# Mutating a minibinder against a TlpA family protein

The target is a TlpA family protein disulfide reductase from a Flavobacteriales bacterium.

Target sequence: MTRGRPAPELKVARWVDADGHPTGPQTFAQRKGLFKVVFCFQAWCQGCHSMGFPALKKLVEALQGEGRVSFLAIQTVFEGRAENTWEAMLKVQKEYGLGIPFGHDVAEEGEFPHTMIEFGTGGTPWFLLIDQQDRLVFGNFHLDTEKAIAFIRGTLEEPGA

Starting binder: SKRANKLIAVRYLVYKFAMKEEYDIIANPEKLLEIAKEEFPEVAKDMTLEEFKELKEEVIKEL

Modelled complex:
């Protein structure tokens, strides 16, 4: 049975909580024992709005009430720095109203965001699934929401989860 | 590292055009390198076609 690789820790410095209030860095260490879903986006990204956030919404609606699944959205800014601002991220959080924290991970010109580097993301939209042992078990721009929900629920039903 | 940043840029371009289903562009390393130098000049300025092809092969294995 193939296991995921150990996930790096999140190194995103700037966050808002579920209600849009500034908060400290969000980490997997804070979420020990939970299943983590991380969604990477940019405010200007059409695929994020047409495909990514709708898929994330389905996951949140199916799983957030469980209490053992944690959701995070991160704006990984590697282009369009004049458009993909902190303020634009706040507007996106309000637009979708998912009740999850949002992080802002912006790189200097000529560099890439920490999340993009550490997790090897291919741009935006991008989904990362990190299991209860902090293993990265999925990373891709496309997520079959029904299969993902079933998979995640399966990990919650196992002994020791 | 400088190679890691180059790999990230190549990965972004391959996935970008794969999402658009523009596989003819993906199959054209000279054109992709040209685009990489336009979009990520600091990262790609000293990238040779041979290095680009090596990085592209690494990305393709991820798919």
């Amino acid at each position: 049975m193939t296991r995921g690789r150990p996930a790096p820790e999140l190194k995103v410095a700037r966050w808002v909580d579920a209600d849009g209030h500034p908060t400290g860095p969000q980490t997997f260490a804070q979420r020990k024992g939970l299943f983590k879903v991380v969604f990477c986006f940019q405010a200007w990204c059409q695929g994020c709005h047409s495909m990514g956030f709708p898929a994330l919404k389905k996951l949140v609606e199916a799983l957030q009430g469980e209490g053992r699944v944690s959701f995070l959205a991160i704006q990984t800014v590697f282009e369009g720095r004049a458009e993909n601002t902190w303020e634009a991220m706040l507007k996106v959080q309000k637009e979708y109203g998912l009740g999850i924290p949002f992080g802002h991970d912006v790189a200097e010109e000529g560099e890439f965001p920490h999340t993009m580097i550490e997790f090897g993301t291919g741009g935006t939209p991008w989904f990362l699934l990190i299991d209860q042992q902090d293993r990265l078990v999925f990373g891709n721009f496309h997520l079959d929401t029904e299969k993902a929900i079933a998979f995640i629920r399966g990990t919650l039903e196992e002994p020791g989860a | 590292s400088k190679r890691a940043n180059k790999l990230i840029a190549v990965r972004y371009l391959v996935y970008k055009f794969a999402m658009k289903e523009e596989y003819d562009i993906i199959a054209n390393p000279e054109k992709l390198l040209e685009i990489a130098k336009e979009e990520f000049p600091e990262v790609a300025k000293d990238m040779t076609l041979e290095e680009f092809k090596e990085l592209k092969e690494e990305v393709i294995k991820e798919l």

All structures here, and the effects of all mutations, are computed predictions rather than measurements.

## Step 1: methionine 19 to valine

Met19, in the binder's first helix, rests against the target's Phe141. With valine there, predicted affinity stays about level with the starting design. Val19 still reaches Phe141, suggesting that a shorter hydrophobic side chain suffices. The design keeps methionine.

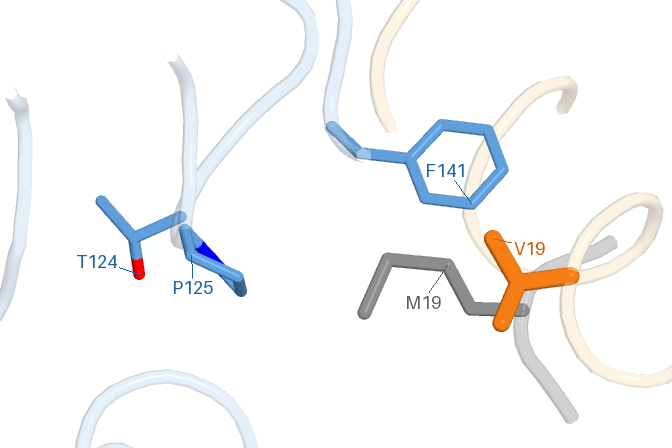
Methionine 19 to valine near the target's Pro125 and Phe141, with the old side chain gray, the new one orange and target residues blue. In every panel, a dashed line is a polar contact in that particular model; the text counts only contacts that most of the models share.

## Step 2: phenylalanine 40 to tyrosine

Phe40, in a binder loop, lies against the target's Phe112. The prediction for tyrosine is a decline in affinity. The complex cannot be placed reliably, but the added hydroxyl may be awkward in a nonpolar contact. Phe40 stays.

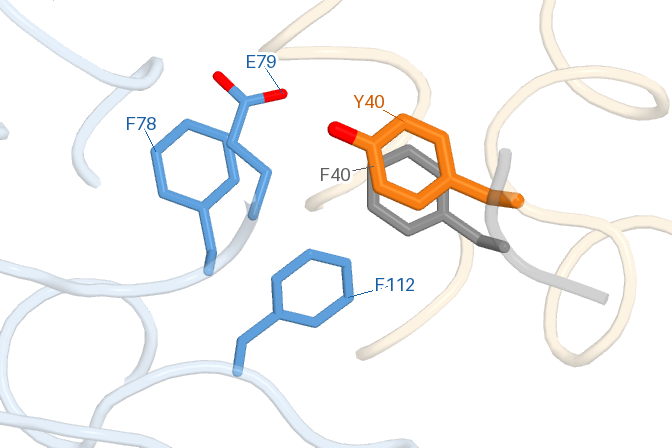
Phenylalanine 40 to tyrosine near the target's Phe78, Glu79 and Phe112.

## Step 3: arginine 11 to aspartate

Arg11, in the first helix, lies along the target's Gly120 and Gly122. When you put aspartate here, predicted affinity falls sharply, and no dependable pose emerges. Glycines leave backbone exposed, which long arginine can plausibly cover better than a short, negative side chain. Arg11 stays.

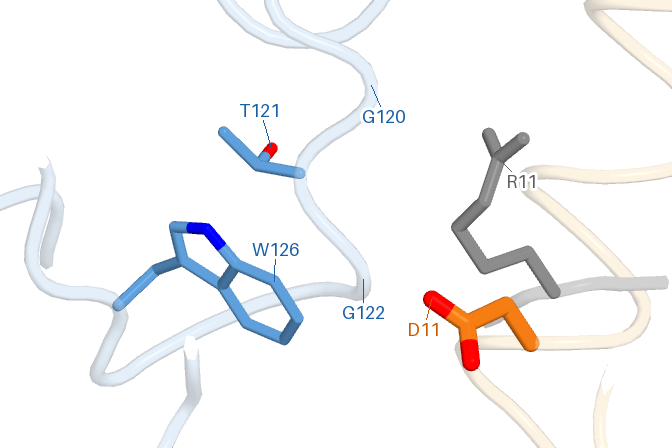
Arginine 11 to aspartate near the target's Gly120, Thr121 and Gly122.

## Step 4: arginine 11 to tyrosine, valine 43 to leucine

Arg11 covers the target's glycine loop, while Val43, in the binder's fourth helix, touches the target's Phe112. Predicted affinity decreases greatly, and both mutations are dropped. The binding geometry is uncertain, and either the rigid ring or the larger leucine could be responsible.

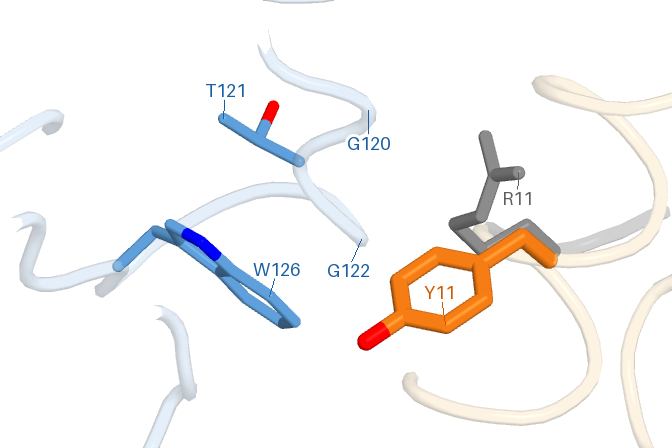
Arginine 11 to tyrosine, overlaid on the earlier pose, near the target's Gly120 and Gly122.

## Step 5: isoleucine 8 to phenylalanine

Ile8, in the first helix, contacts the target's Phe112, Met116 and Ile117. The forecast for phenylalanine is lower affinity. No trustworthy pose shows why, though the ring may be too bulky for this hydrophobic patch. The starting design remains the best so far.

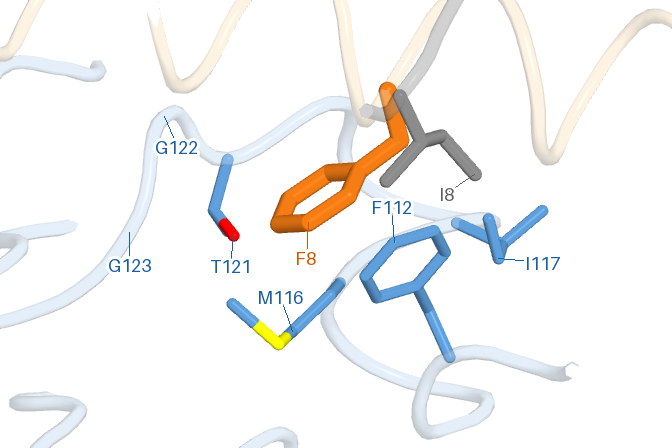
Isoleucine 8 to phenylalanine near the target's Phe112, Met116 and Ile117.

## Step 6: tyrosine 15 to asparagine, glutamate 42 to isoleucine

Tyr15, in the first helix, touches the target's Gly122, Trp126 and Phe141; Glu42, in the fourth, touches its Gly110. When you introduce both mutations, predicted affinity rises greatly, giving a new best design so far.

Asn15 keeps the Gly122 and Trp126 contacts, while the binder's Ala18 now meets Phe141. Ile42 touches the target's Glu109 as well as Gly110. Removing a bulky ring may let the helix settle, and removing a negative charge may suit this acidic target loop, but the two effects cannot be separated.

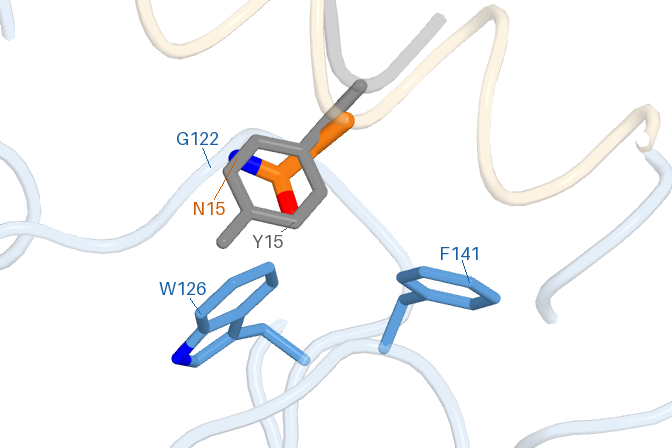
Tyrosine 15 to asparagine near the target's Gly122, Trp126 and Phe141.

## Step 7: arginine 11 to proline, asparagine 15 to threonine

Arg11 and Asn15 both touch the target's Gly122, and also its Gly120 and Trp126, respectively. Modelled affinity drops far below the best design so far, and neither mutation is kept. There is no reliable pose. Proline tends to disrupt helices, making it a suspect, though threonine could contribute.

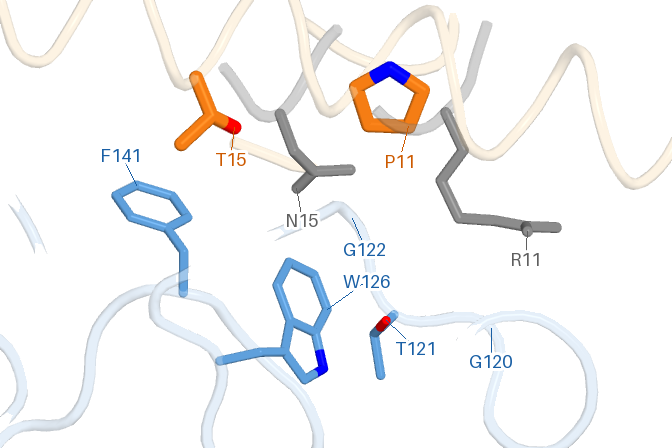
Arginine 11 to proline and asparagine 15 to threonine near the target's Gly120, Gly122 and Trp126.

## Step 8: phenylalanine 52 to valine

Phe52, in the binder's fifth helix, has no lasting contact with the target. The prediction for valine is improved affinity, and it is carried forward. Val52 makes no steady contact either, but the binder's Phe40 gains one with the target's Phe78, perhaps through repacking within the binder.

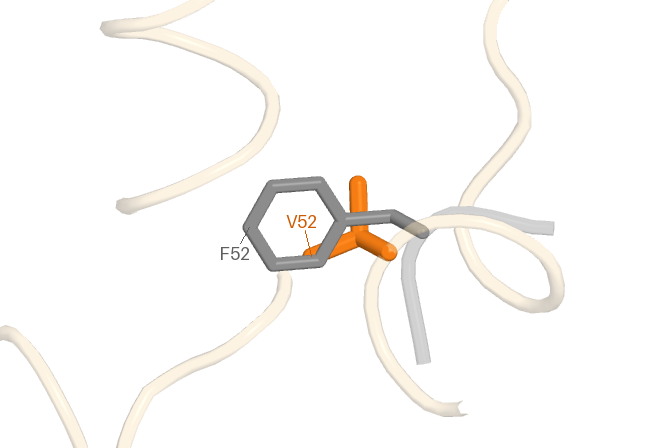
Phenylalanine 52 to valine, with no target residue close enough to draw.

## Step 9: isoleucine 8 to alanine

Ile8 spans the target's Phe112, Met116 and Ile117. When you shorten it to alanine, predicted affinity rises, so Ala8 is kept.

Ala8 touches only Phe112, which now also meets the binder's Ala9. The binder's Asn5 trades packing against Phe112 for a hydrogen bond to its backbone and contact with the target's Glu111. The binder's Met19 leaves the target's Pro125, and its Glu39 no longer sits near the target's like-charged Glu79. A smaller side chain probably lets the helix seat more comfortably.

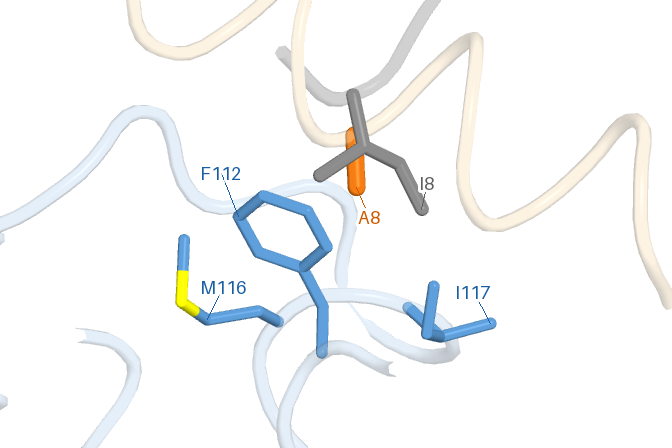
Isoleucine 8 to alanine near the target's Phe112, Met116 and Ile117.

## Step 10: asparagine 5 to proline, alanine 8 to isoleucine

Asn5 touches the target's Glu111 and hydrogen-bonds to the backbone of its Phe112, a residue Ala8 also contacts. Computed affinity decreases, and the pair is discarded. Ile8 regains the target's Met116 and Ile117, but Pro5 only grazes Phe112 and the binder's Ala9 loses it. The missing hydrogen bond and the restored bulk could both contribute.

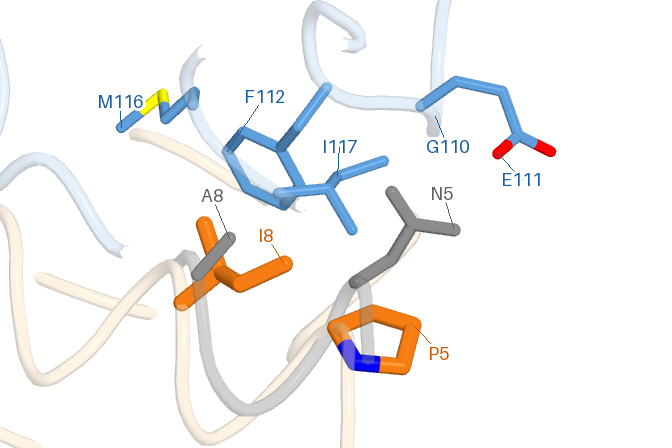
Asparagine 5 to proline and alanine 8 to isoleucine near the target's Glu111, Phe112, Met116 and Ile117.

## Step 11: alanine 8 to lysine, phenylalanine 40 to leucine

Ala8 and Phe40 both touch the target's Phe112, and Phe40 also reaches its Phe78. The forecast is a steep decline in affinity, so neither mutation is kept. With no credible pose, the cause could be a charge in a hydrophobic patch, the lost aromatic ring, or both.

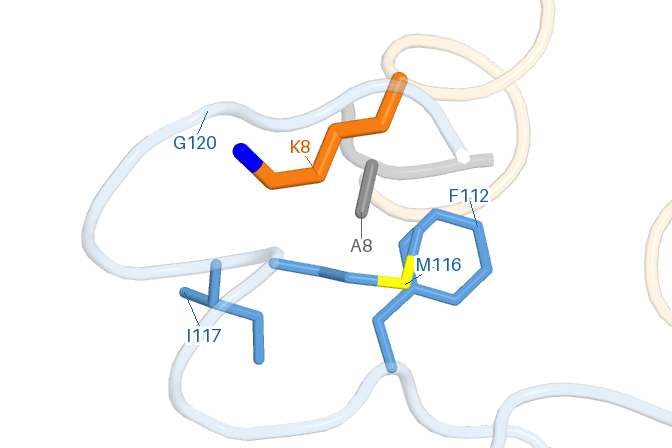
Alanine 8 to lysine near the target's Phe112, Met116 and Ile117.

## Step 12: asparagine 15 to threonine

Asn15 sits against the target's Gly122 and Trp126. When you substitute threonine alone, predicted affinity holds, and the design keeps asparagine. Thr15 touches only Gly122, so the Trp126 contact seems dispensable. This points to proline as the main problem in step 7, although the binder has changed since.

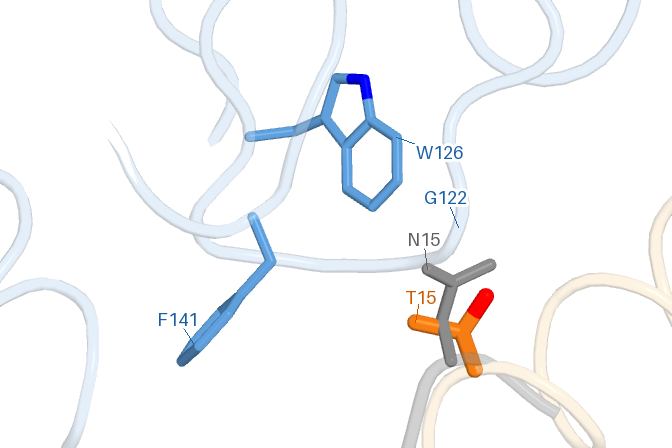
Asparagine 15 to threonine near the target's Gly122, Trp126 and Phe141.

## Step 13: alanine 4 to methionine, tyrosine 12 to phenylalanine

In the first helix, Ala4 touches the target's Ile117, and Tyr12 its Phe78 and Gly123. Expected affinity is about maintained, and the best design so far stands. Both new residues keep the same partners, suggesting that position 4 has spare room and the tyrosine hydroxyl matters little, unless opposing effects cancel.

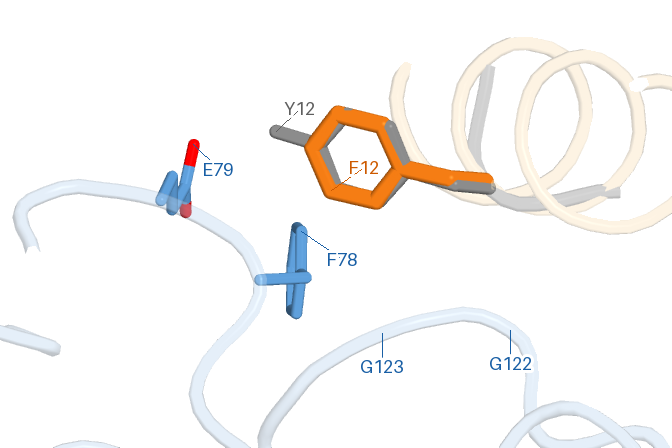
Tyrosine 12 to phenylalanine near the target's Phe78, Glu79 and Gly123.

## Step 14: lysine 20 to proline

Lys20, in the first helix, makes no persistent target contact. The prediction for proline is reduced affinity, so lysine stays. Pro20 has no steady contact either, but neighboring Met19 loses the target's Phe141, possibly because proline distorts the helix.

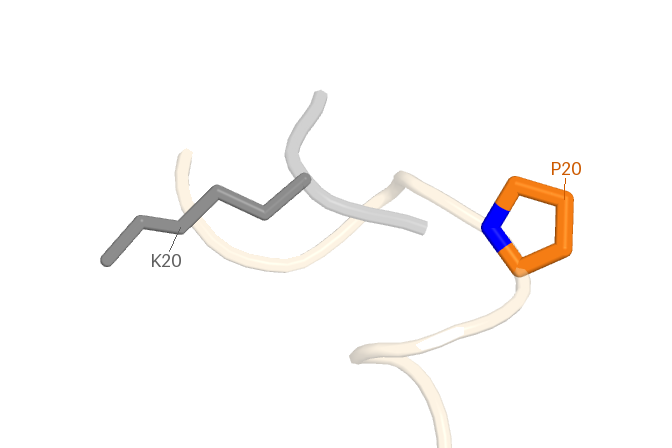
Lysine 20 to proline, with the old binder overlaid on the new pose and no target residue close enough to draw.

## Step 15: alanine 8 to glycine, alanine 9 to valine

Both alanines lie against the target's Phe112. When you replace them together, predicted affinity falls steeply, and the mutations are dropped. Gly8 scarcely reaches Phe112, while Val9 keeps its contact. Losing the methyl group at position 8 may hurt, and both new residues favor helices less than alanine does.

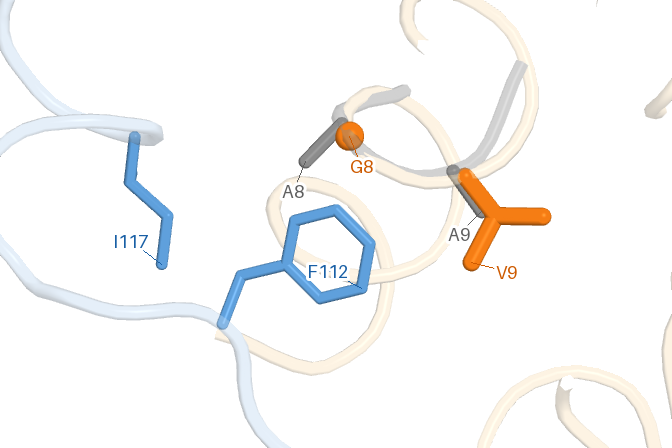
Alanine 8 to glycine and alanine 9 to valine near the target's Phe112 and Ile117.

## Step 16: alanine 4 to isoleucine, tyrosine 12 to glutamate

Ala4 contacts the target's Ile117, and Tyr12 its Phe78 and Gly123. Predicted affinity increases over the best design so far, and both mutations are adopted.

Ile4 stays on Ile117, while Glu12 touches the target's Phe78 and Gly122. The binder's Asn5 moves its hydrogen bond to the target's Gly110 backbone, leaving Glu111 and packing against Phe112, and the binder's Ala18 again meets the target's Phe141. Glu12 lies near the target's negative Glu79, so charge does not explain the gain. Better seating of the helix might, but neither mutation can be credited alone.

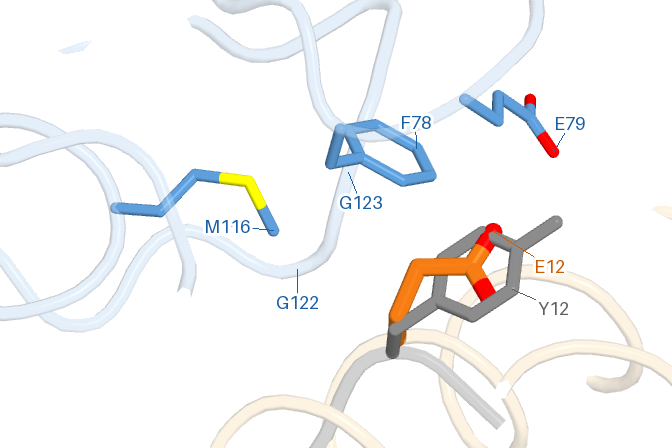
Tyrosine 12 to glutamate near the target's Phe78, Glu79 and Gly122.

## Step 17: alanine 18 to leucine, phenylalanine 40 to valine

Ala18, in the first helix, touches the target's Phe141, and Phe40 bridges its Phe78 and Phe112. The forecast is a large loss of affinity, and neither mutation is kept.

Leu18 retains Phe141, but Val40 loses Phe78 and hardly reaches Phe112. The binder's Asn5 shifts from the target's Gly110 and Phe112 to Glu111, while its Arg11 gains the target's Thr121 and a hydrogen bond to the Gly120 backbone. Losing the aromatic bridge is a plausible cause, though leucine may share the blame.

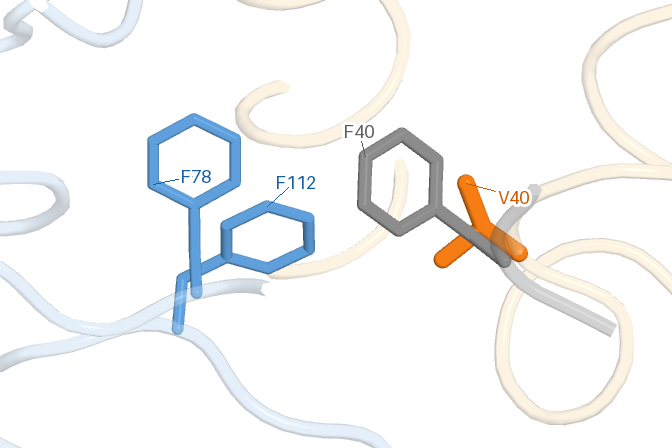
Phenylalanine 40 to valine near the target's Phe78 and Phe112.

## What this target wants from a binder

The best design overall comes from step 16 and carries Ile4, Ala8, Glu12, Asn15, Ile42 and Val52. Its interface is confidently modelled, and its predicted affinity is far above that of the starting binder.

Final binder: SKRINKLAAVRELVNKFAMKEEYDIIANPEKLLEIAKEEFPIVAKDMTLEEVKELKEEVIKEL

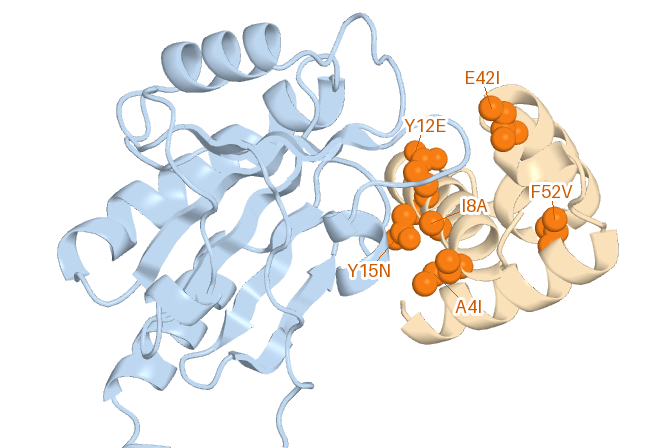
The final complex, with the target pale blue, the binder pale orange and the mutated side chains as orange spheres.

The predictions favor a binder that surrounds the target's Phe112 with small alanines at positions 8 and 9, a backbone-binding asparagine at 5, and phenylalanine at 40, which also reaches the target's Phe78. Along the target's glycine loop, they favor arginine at 11 and accept a small polar residue at 15. Nonpolar residues at 4, 18 and 19 cover the target's Ile117 and Phe141, and isoleucine at 42 meets its Glu109 and Gly110. Ile4, Glu12, Asn15 and Ile42 gain support only in pairs, whereas Val52 helps alone, away from the interface.

The predictions argue against bulk at position 8, proline in the first helix, and replacing Arg11 or Phe40, although several of these warnings rest on paired mutations.